# Mutating an antibody Fv against YhbY

Our target is the bacterial ribosome assembly RNA-binding protein YhbY: MDELEGFQRRHLRSLAHPLRPVVMIGKEGLTEAVLAKTDQELLAHELIKVRFGDWKEEKRALLAEMAEKLLAEVVGVVGHVGILFRQNREPKKRKIRVPARPRAQAGRAGGGGGAGS

Our starting antibody Fv, numbered sequentially along each chain: VH: QVQLVQSGAEVKKPGASVKVSCKASGYTFTHFIISWVRQAPGQGIEWMGWISPKSGRTNYAQKVQGRVTMTTDRSTSTAYMDLRSLRSDDTAVYYCARHLPWIPPYLPLEDAEYVWGQGTTVTVSS VL: DVVMTQSPLSLPVTLGQPASISCRSSQSLKDGLFSTALNWFQQRPGQSPRRLIYKASIRDSGVPDRFSGSGSGTDFTLKISRVEAEDVGFYYCMQDIDGTFTFGGGTKVEIK

Modelled complex:
């Protein structure tokens, strides 16, 4: 999965709005158990919320580390909740559609024609 | 087919710089980190550092800190290692490798395996 | 930096016999309750390195089950239960705790 663009992040944030956090970051930070749980939840749901019960000033750095280790994207941060996305490698198992954007309009009209997956 | 193809052999004088390229194909370039290692003739493997194409973050081995710069170009899926102030003991085969810094337990194993470039011989002699 | 010390430096073995390589780290490689940041690499003559073992004991994809890793903390062992001709080459341990990587000095395995 390529790096997410801004409109894709906005779309994923809207899909994440009704979700409840499934991973909690406590005083011990990014333990192996937390990372393994996050990996499992990303595989099952693709789009998840992570709540920071501790490490609140470091939340963005910890989310970036999580994304790096888990091959995930940070979709956004709302309060003390981070949003992570990792699309399943197998297209048949994908649950969340990420909107496509037509190639940049440098010299070509017809944007929006490639949307849909 | 995941593949890393490195630039060709280089011969340099002490004090010069060398920039080795590593072009990746067959996978999503921003999903993995790129490590650079080297192996001097008849010697073991020495890790030089890694770079994340996704974030641009780097981590350099202490021995080369201050002399190395690692960069990537996402548009060409290419990683670069620039080593400055060359010395004769920098003579080595330089390898790039894509891999994960941490292996998620539920990802398929083939996504977790190391993939290596073919190596680039750099010779530093007066 | 974490120092990795391997022994022996050279290991002549008889084909079909077991081989054992030791690796010691200058500090604990524990990364969580059951995770250990220790890897084993093989480098056949003239080839790029290949990872055999990660997390001290887990075989990488396609690695034969005659290779096994064990140990925890600071002391680790790679075992080859029955050496085959294709196992000739160099073996390296490597630590990857805290985002820094350090290789051991290597062990040459050769058939005597």
């Amino acid at each position: 999965m390529d790096e997410l663009e801004g409109f894709q992040r906005r779309h994923l944030r809207s899909l994440a709005h009704p979700l409840r956090p499934v991973v909690m970051i406590g005083k011990e930070g990014l333990t192996e158990a937390v990372l393994a749980k996050t990996d499992q939840e990303l595989l099952a749901h693709e789009l998840i919320k992570v709540r920071f019960g501790d490490w609140k000033e470091e939340k963005r750095a910890l989310l970036a580390e999580m994304a790096e280790k888990l091959l995930a994207e940070v979709v956004g941060v709302v309060g003390h909740v981070g949003i992570l996305f990792r699309q399943n490698r197998e297209p048949k198992k994908r649950k969340i559609r990420v909107p496509a954007r037509p190639r940049a309009q440098a010299g070509r009209a017809g944007g929006g024609g490639g949307a849909g997956s | 087919q995941v593949q890393l193809v490195q630039s060709g052999a280089e011969v340099k004088k002490p004090g010069a710089s060398v920039k080795v390229s590593c072009k990746a194909s067959g996978y999503t370039f921003t999903h993995f980190i790129i490590s650079w290692v080297r192996q001097a003739p008849g010697q073991g493997i020495e890790w030089m550092g890694w770079i994340s194409p996704k974030s641009g973050r780097t981590n350099y081995a202490q021995k080369v800190q201050g002399r190395v710069t690692m960069t990537t170009d996402r548009s060409t899926s290419t990683a670069y290692m620039d080593l400055r102030s060359l010395r004769s003991d920098d003579t080595a085969v330089y390898y790039c490798a894509r891999h994960l810094p941490w292996i998620p337990p539920y990802l398929p194993l083939e996504d977790a395996e190391y993939v290596w470039g073919q190596g680039t011989t750099v010779t530093v002699s007066s | 930096d974490v120092v990795m010390t391997q022994s022996p430096l050279s290991l002549p073995v008889t084909l079909g016999q077991p081989a054992s390589i030791s690796c010691r780290s200058s500090q604990s490689l524990k990364d969580g309750l059951f995770s250990t940041a220790l890897n084993w690499f093989q480098q056949r003559p003239g080839q790029s390195p290949r990872r055999l073992i990660y997390k001290a004991s887990i075989r990488d994809s396609g690695v034969p089950d005659r290779f096994s890793g064990s140990g925890s903390g600071t002391d680790f062992t790679l075992k080859i239960s029955r050496v085959e001709a294709e196992d000739v080459g160099f073996y390296y341990c490597m630590q990857d705790i805290d985002g820094t990587f350090t290789f051991g000095g290597g062990t040459k395995v050769e058939i005597k």

Every structure and binding effect here is a computed estimate that only experiments could confirm.

## H:I33A, H:Y106F and L:L33I

Our first candidate combines H:I33A, H:Y106F and L:L33I, and it is predicted to bind worse than the start. H: and L: mark the antibody's heavy and light chains; unprefixed residues are the target's.

Originally, H:I33 in CDR-H1 grazes E68, L:L33 in CDR-L1 grazes E32, and H:Y106 in CDR-H3 rests against D39 and Q40. The candidate has no reliable pose, so we cannot single out a cause. The start remains our template, the best design so far, on which each candidate is built and against which it is judged.

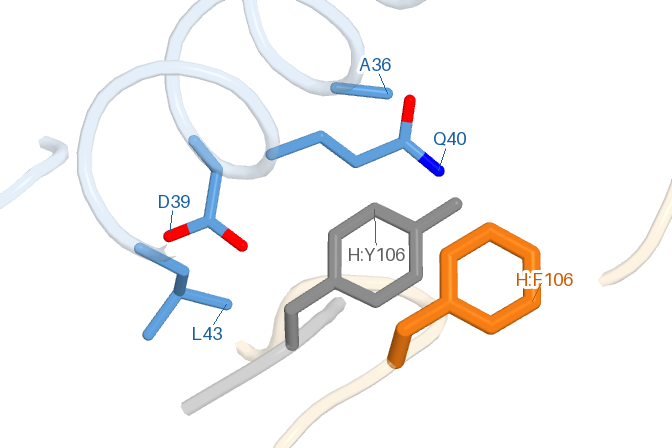
H:Y106F beside A36, D39, Q40 and L43, with the old side chain gray, the new one orange and target residues blue. Here and below, any dashes link polar atoms that lie close in one sampled model; a bond that most other predictions lack is treated as absent in the text.

## H:T28R, H:L107F and L:G32F

With H:T28R, H:L107F and L:G32F together, predicted binding is worse. These positions, in CDR-H1, CDR-H3 and CDR-L1 respectively, have no lasting contact with the target beforehand. Every replacement is larger, which might crowd the loops, but without a trustworthy pose that is only a guess. We keep the template.

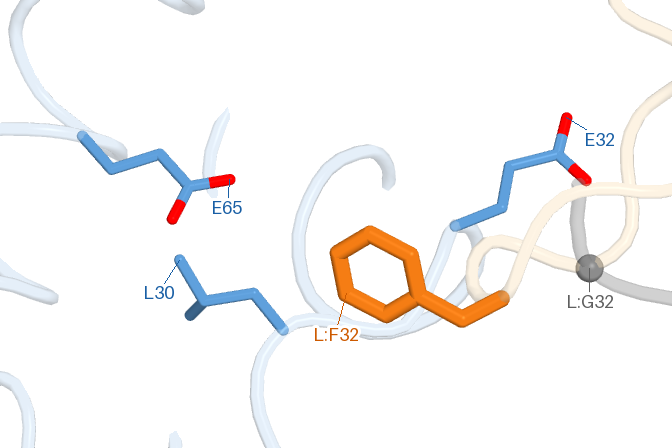
L:G32F laid onto the template's pose, with L30, E32 and E65.

## H:P101L, H:D111E and L:L33I

Next come H:P101L, H:D111E and L:L33I, a candidate predicted to bind far better.

In CDR-H3, H:D111 has no steady partner, whereas H:E111 forms a salt bridge with R89 in a target loop. Glutamate's extra methylene plausibly supplies the reach. The other mutations loosen their own contacts: H:P101 packs against K69 but H:L101 only brushes it, and L:I33 loses the faint touch on E32.

The pose also shifts. H:P104 now meets L71 and H:Y106 meets R86 and R89, while H:P105 leaves A36 and H:Y106 leaves Q40. We cannot divide the credit among the mutations, and all three go into the new template.

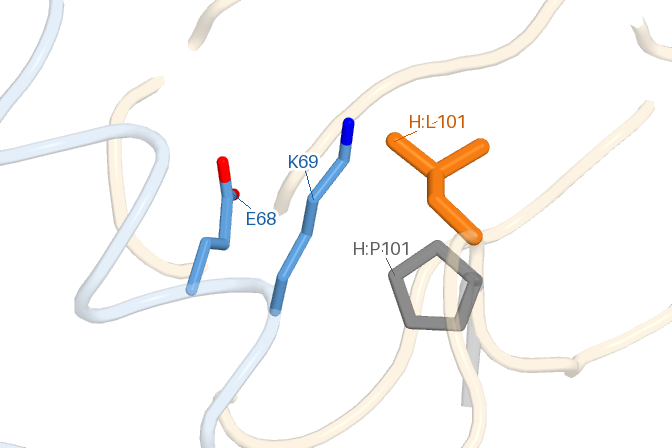
H:P101L with E68 and K69.

## H:L107V

H:L107V is predicted to bind far worse. In the shifted pose, H:L107 packs against L71; the shorter valine loses that contact and merely grazes R89. Nearby, H:P104 comes off L70 and L71, and H:P105 off D39, although H:W102 and H:Y106 pick up D39. Leucine's length seems to help seat CDR-H3 on this hydrophobic patch, so it stays.

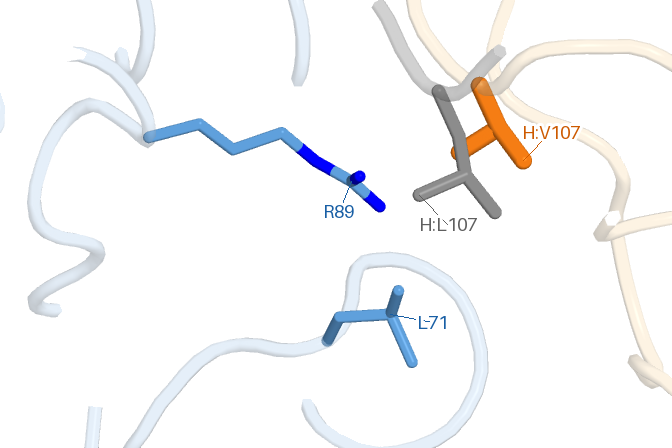
H:L107V with L71 and R89.

## H:Y106F

Now take H:Y106F alone: the prediction is better binding. Tyrosine lies against L43, R86 and R89. Phenylalanine keeps those partners and adds D39 and L71. Removing the hydroxyl probably lets the ring settle among the leucines and the aliphatic parts of the charged side chains, with no polar group to bury.

This mutation also appeared in our first candidate, with other companions and another template, so a losing combination need not condemn each member. We carry H:F106 forward.

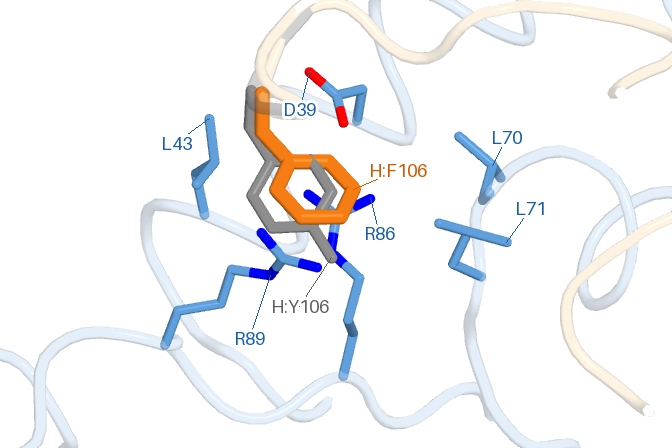
H:Y106F among D39, L43, L70, L71, R86 and R89.

## H:F32Y

Adding a hydroxyl with H:F32Y leaves predicted binding about the same. Neither ring at this CDR-H1 position steadily touches the target, so the hydroxyl apparently has nothing to engage. The template stands.

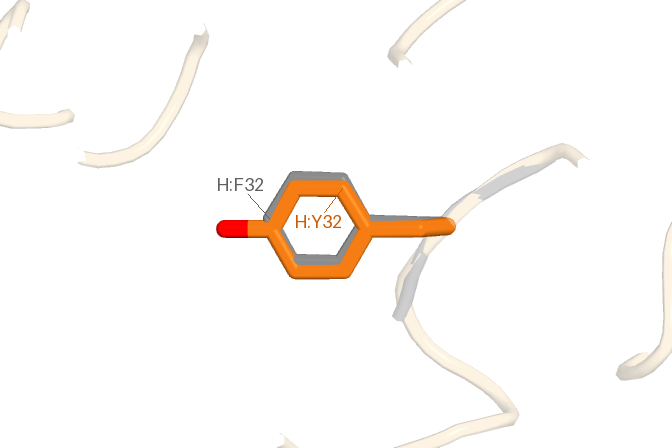
H:F32Y, with no target residue near enough to draw.

## H:P105L

For H:P105L, we again expect about the same binding. Proline packs against D39; leucine does too, and adds a backbone hydrogen bond to it. H:L101 gains packing on K69, and H:W102 on D39. However, the H:R57 salt bridge to E68 disappears, as do the contacts of H:F106 with L43 and H:L107 with L71. Gains and losses seem to cancel, and we keep proline.

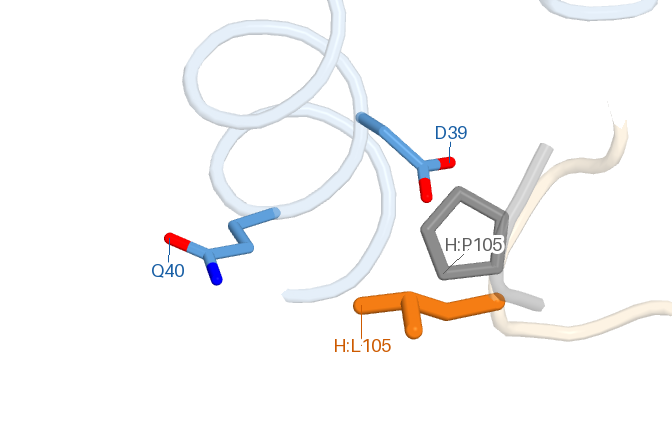
H:P105L beside D39 and Q40.

## H:E111K

The charge reversal H:E111K is predicted to bind far worse. Glutamate pairs with R89, while lysine, positive like arginine, finds no stable partner. H:K54 also loses its hydrogen bond to the A72 backbone, H:P104 leaves L71 and H:P105 leaves D39. New packing by H:R57 on E68 and H:W102 on D39 evidently does not compensate.

This supports a role for the salt bridge, though it does not tell us how much of the earlier gain came from H:D111E. Glutamate stays.

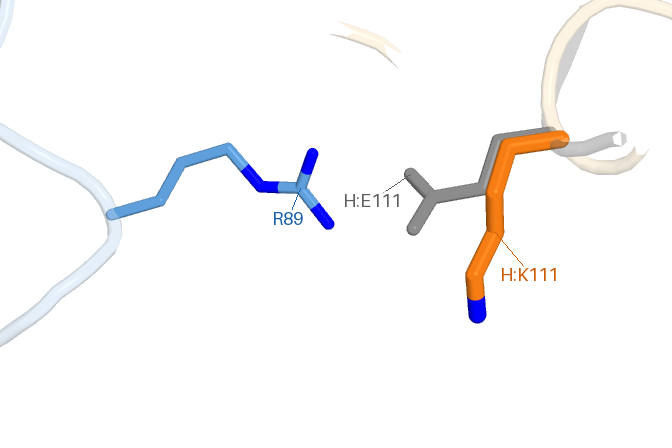
H:E111K with R89.

## L:I97L

L:I97L makes no appreciable difference to predicted binding. It swaps one hydrophobic isomer for another in CDR-L3, and neither holds a contact with the target. We leave it behind.

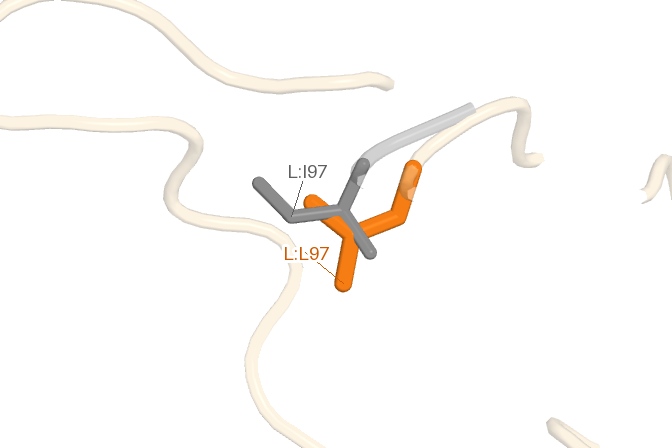
L:I97L, with no target residue in drawing range.

## H:T28I, H:H31L and L:D31R

Combining H:T28I, H:H31L and L:D31R gives far worse predicted binding. In CDR-H1, position H:28 stays out of contact, and H:L31 skims M1 and L71 just as histidine does. In CDR-L1, L:D31 sits near the like-charged E32; arginine removes that pairing but only brushes E32, while L:S35 gains a hydrogen bond to it.

Those changes look harmless or even helpful, so the contacts do not explain the loss. None of these mutations is kept.

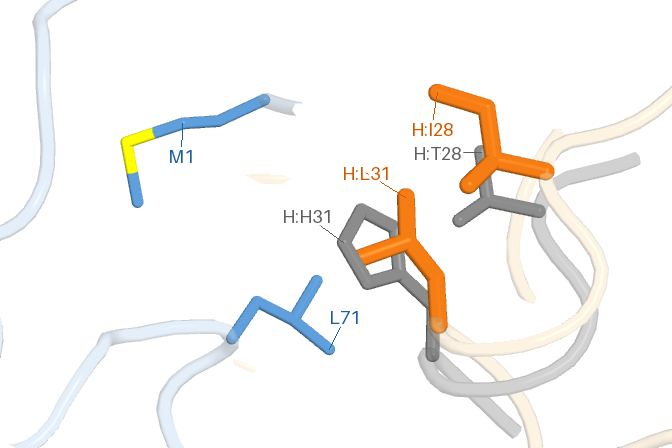
H:H31L and H:T28I with M1 and L71.

## H:S55L, H:F106M and L:K55E

The candidate carrying H:S55L, H:F106M and L:K55E is predicted to bind far worse. In CDR-H2, leucine packs on A64 and E68, where H:S55 only grazes E68. But flexible H:M106 retains just L43 from the aromatic ring's partners. In CDR-L2, L:K55E removes a salt bridge to E32, and L:D31 also moves away from that glutamate.

Either the lost ring packing or the lost salt bridge could account for the drop; this combination cannot separate them. The template is unchanged.

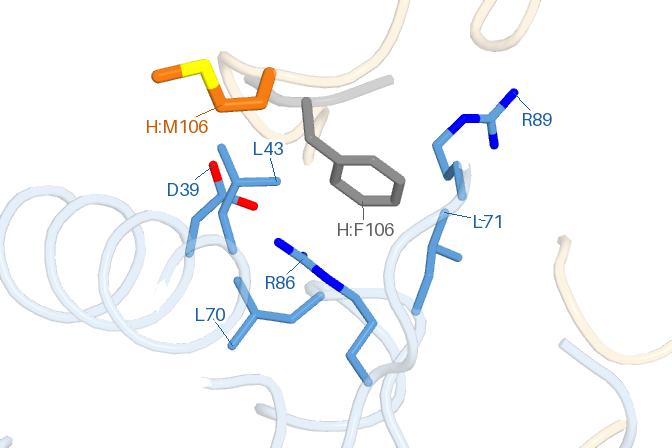
H:F106M with D39, L43, L70, L71, R86 and R89.

## L:T36S

Predicted binding holds about level with L:T36S. Neither threonine nor serine at this CDR-L1 position steadily contacts the target. Neighboring L:S35 stops packing on E32, which suggests that contact matters little. We retain threonine.

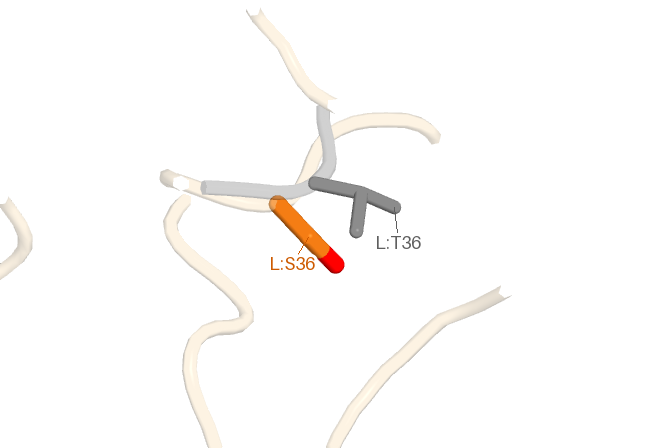
L:T36S, with no target residue close enough to show.

## H:L109R

H:L109R is expected to bind about as well as the template. Although this position lies in CDR-H3, neither side chain engages the target, which may be why a new charge is tolerated. We do not adopt it.

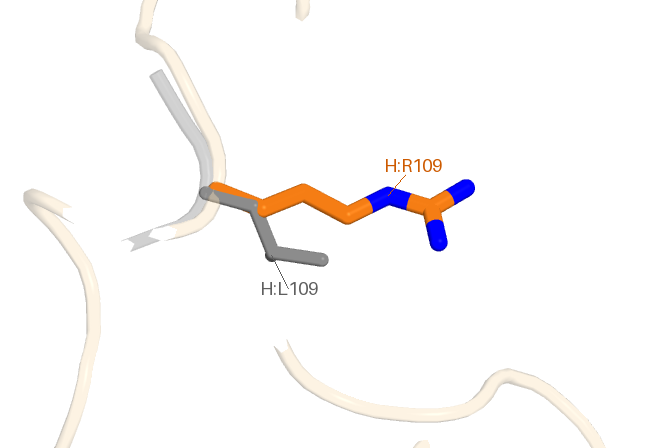
H:L109R, with no target residue near enough to appear.

## L:D98G

With L:D98G, predicted binding is essentially unchanged. This CDR-L3 position has no persistent target contact before or after. L:D31 no longer sits close to E32, yet easing that apparent repulsion brings no clear benefit. The template stays.

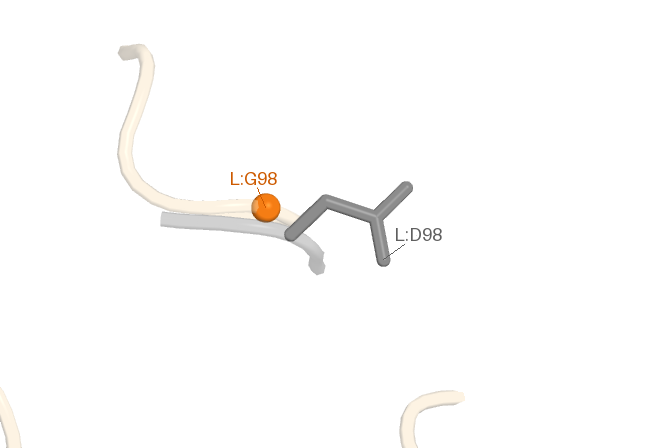
L:D98G, with no target residue close enough to draw.

## What YhbY wants from a binder

Our best design carries H:P101L, H:Y106F, H:D111E and L:L33I. It has a confidently modelled interface and is predicted to bind far better than the start.

Its sequence is: VH: QVQLVQSGAEVKKPGASVKVSCKASGYTFTHFIISWVRQAPGQGIEWMGWISPKSGRTNYAQKVQGRVTMTTDRSTSTAYMDLRSLRSDDTAVYYCARHLLWIPPFLPLEEAEYVWGQGTTVTVSS VL: DVVMTQSPLSLPVTLGQPASISCRSSQSLKDGIFSTALNWFQQRPGQSPRRLIYKASIRDSGVPDRFSGSGSGTDFTLKISRVEAEDVGFYYCMQDIDGTFTFGGGTKVEIK

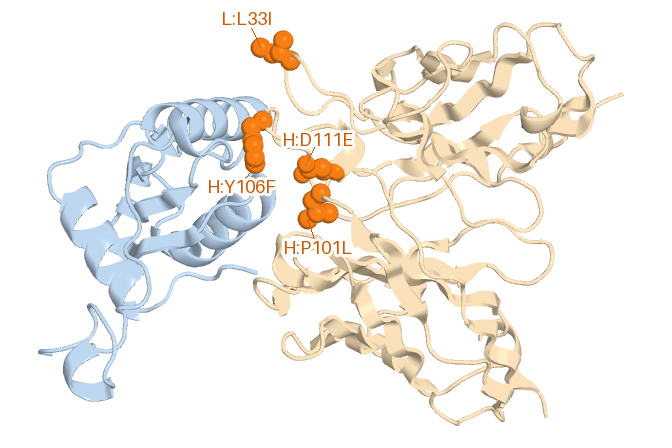
The final complex, with YhbY pale blue, the antibody pale orange and side chains that differ from the start as orange spheres.

The predictions favor a largely hydrophobic CDR-H3 flanked by complementary charges. Position H:106 does best with phenylalanine, spanning D39, L43, L71, R86 and R89. H:107 favors leucine against L71, alongside H:P104, and H:111 favors glutamate facing R89.

Other contacts appear in the model without being tested individually. H:W102 lies across the helical residues E32, L35, A36, K69 and L70, and hydrogen-bonds to E32, while H:S52 hydrogen-bonds to E68. Basic side chains meet the target's glutamates: H:K54 with E73, H:R57 with E68, framework H:R74 with E3, and L:K55 with E32.

The predictions argue against shortening H:107 to valine or putting a positive charge at H:111. Less certainly, they discourage giving up the H:106 ring or the L:55 lysine. Single mutations at positions that do not touch the target offer no predicted gain here.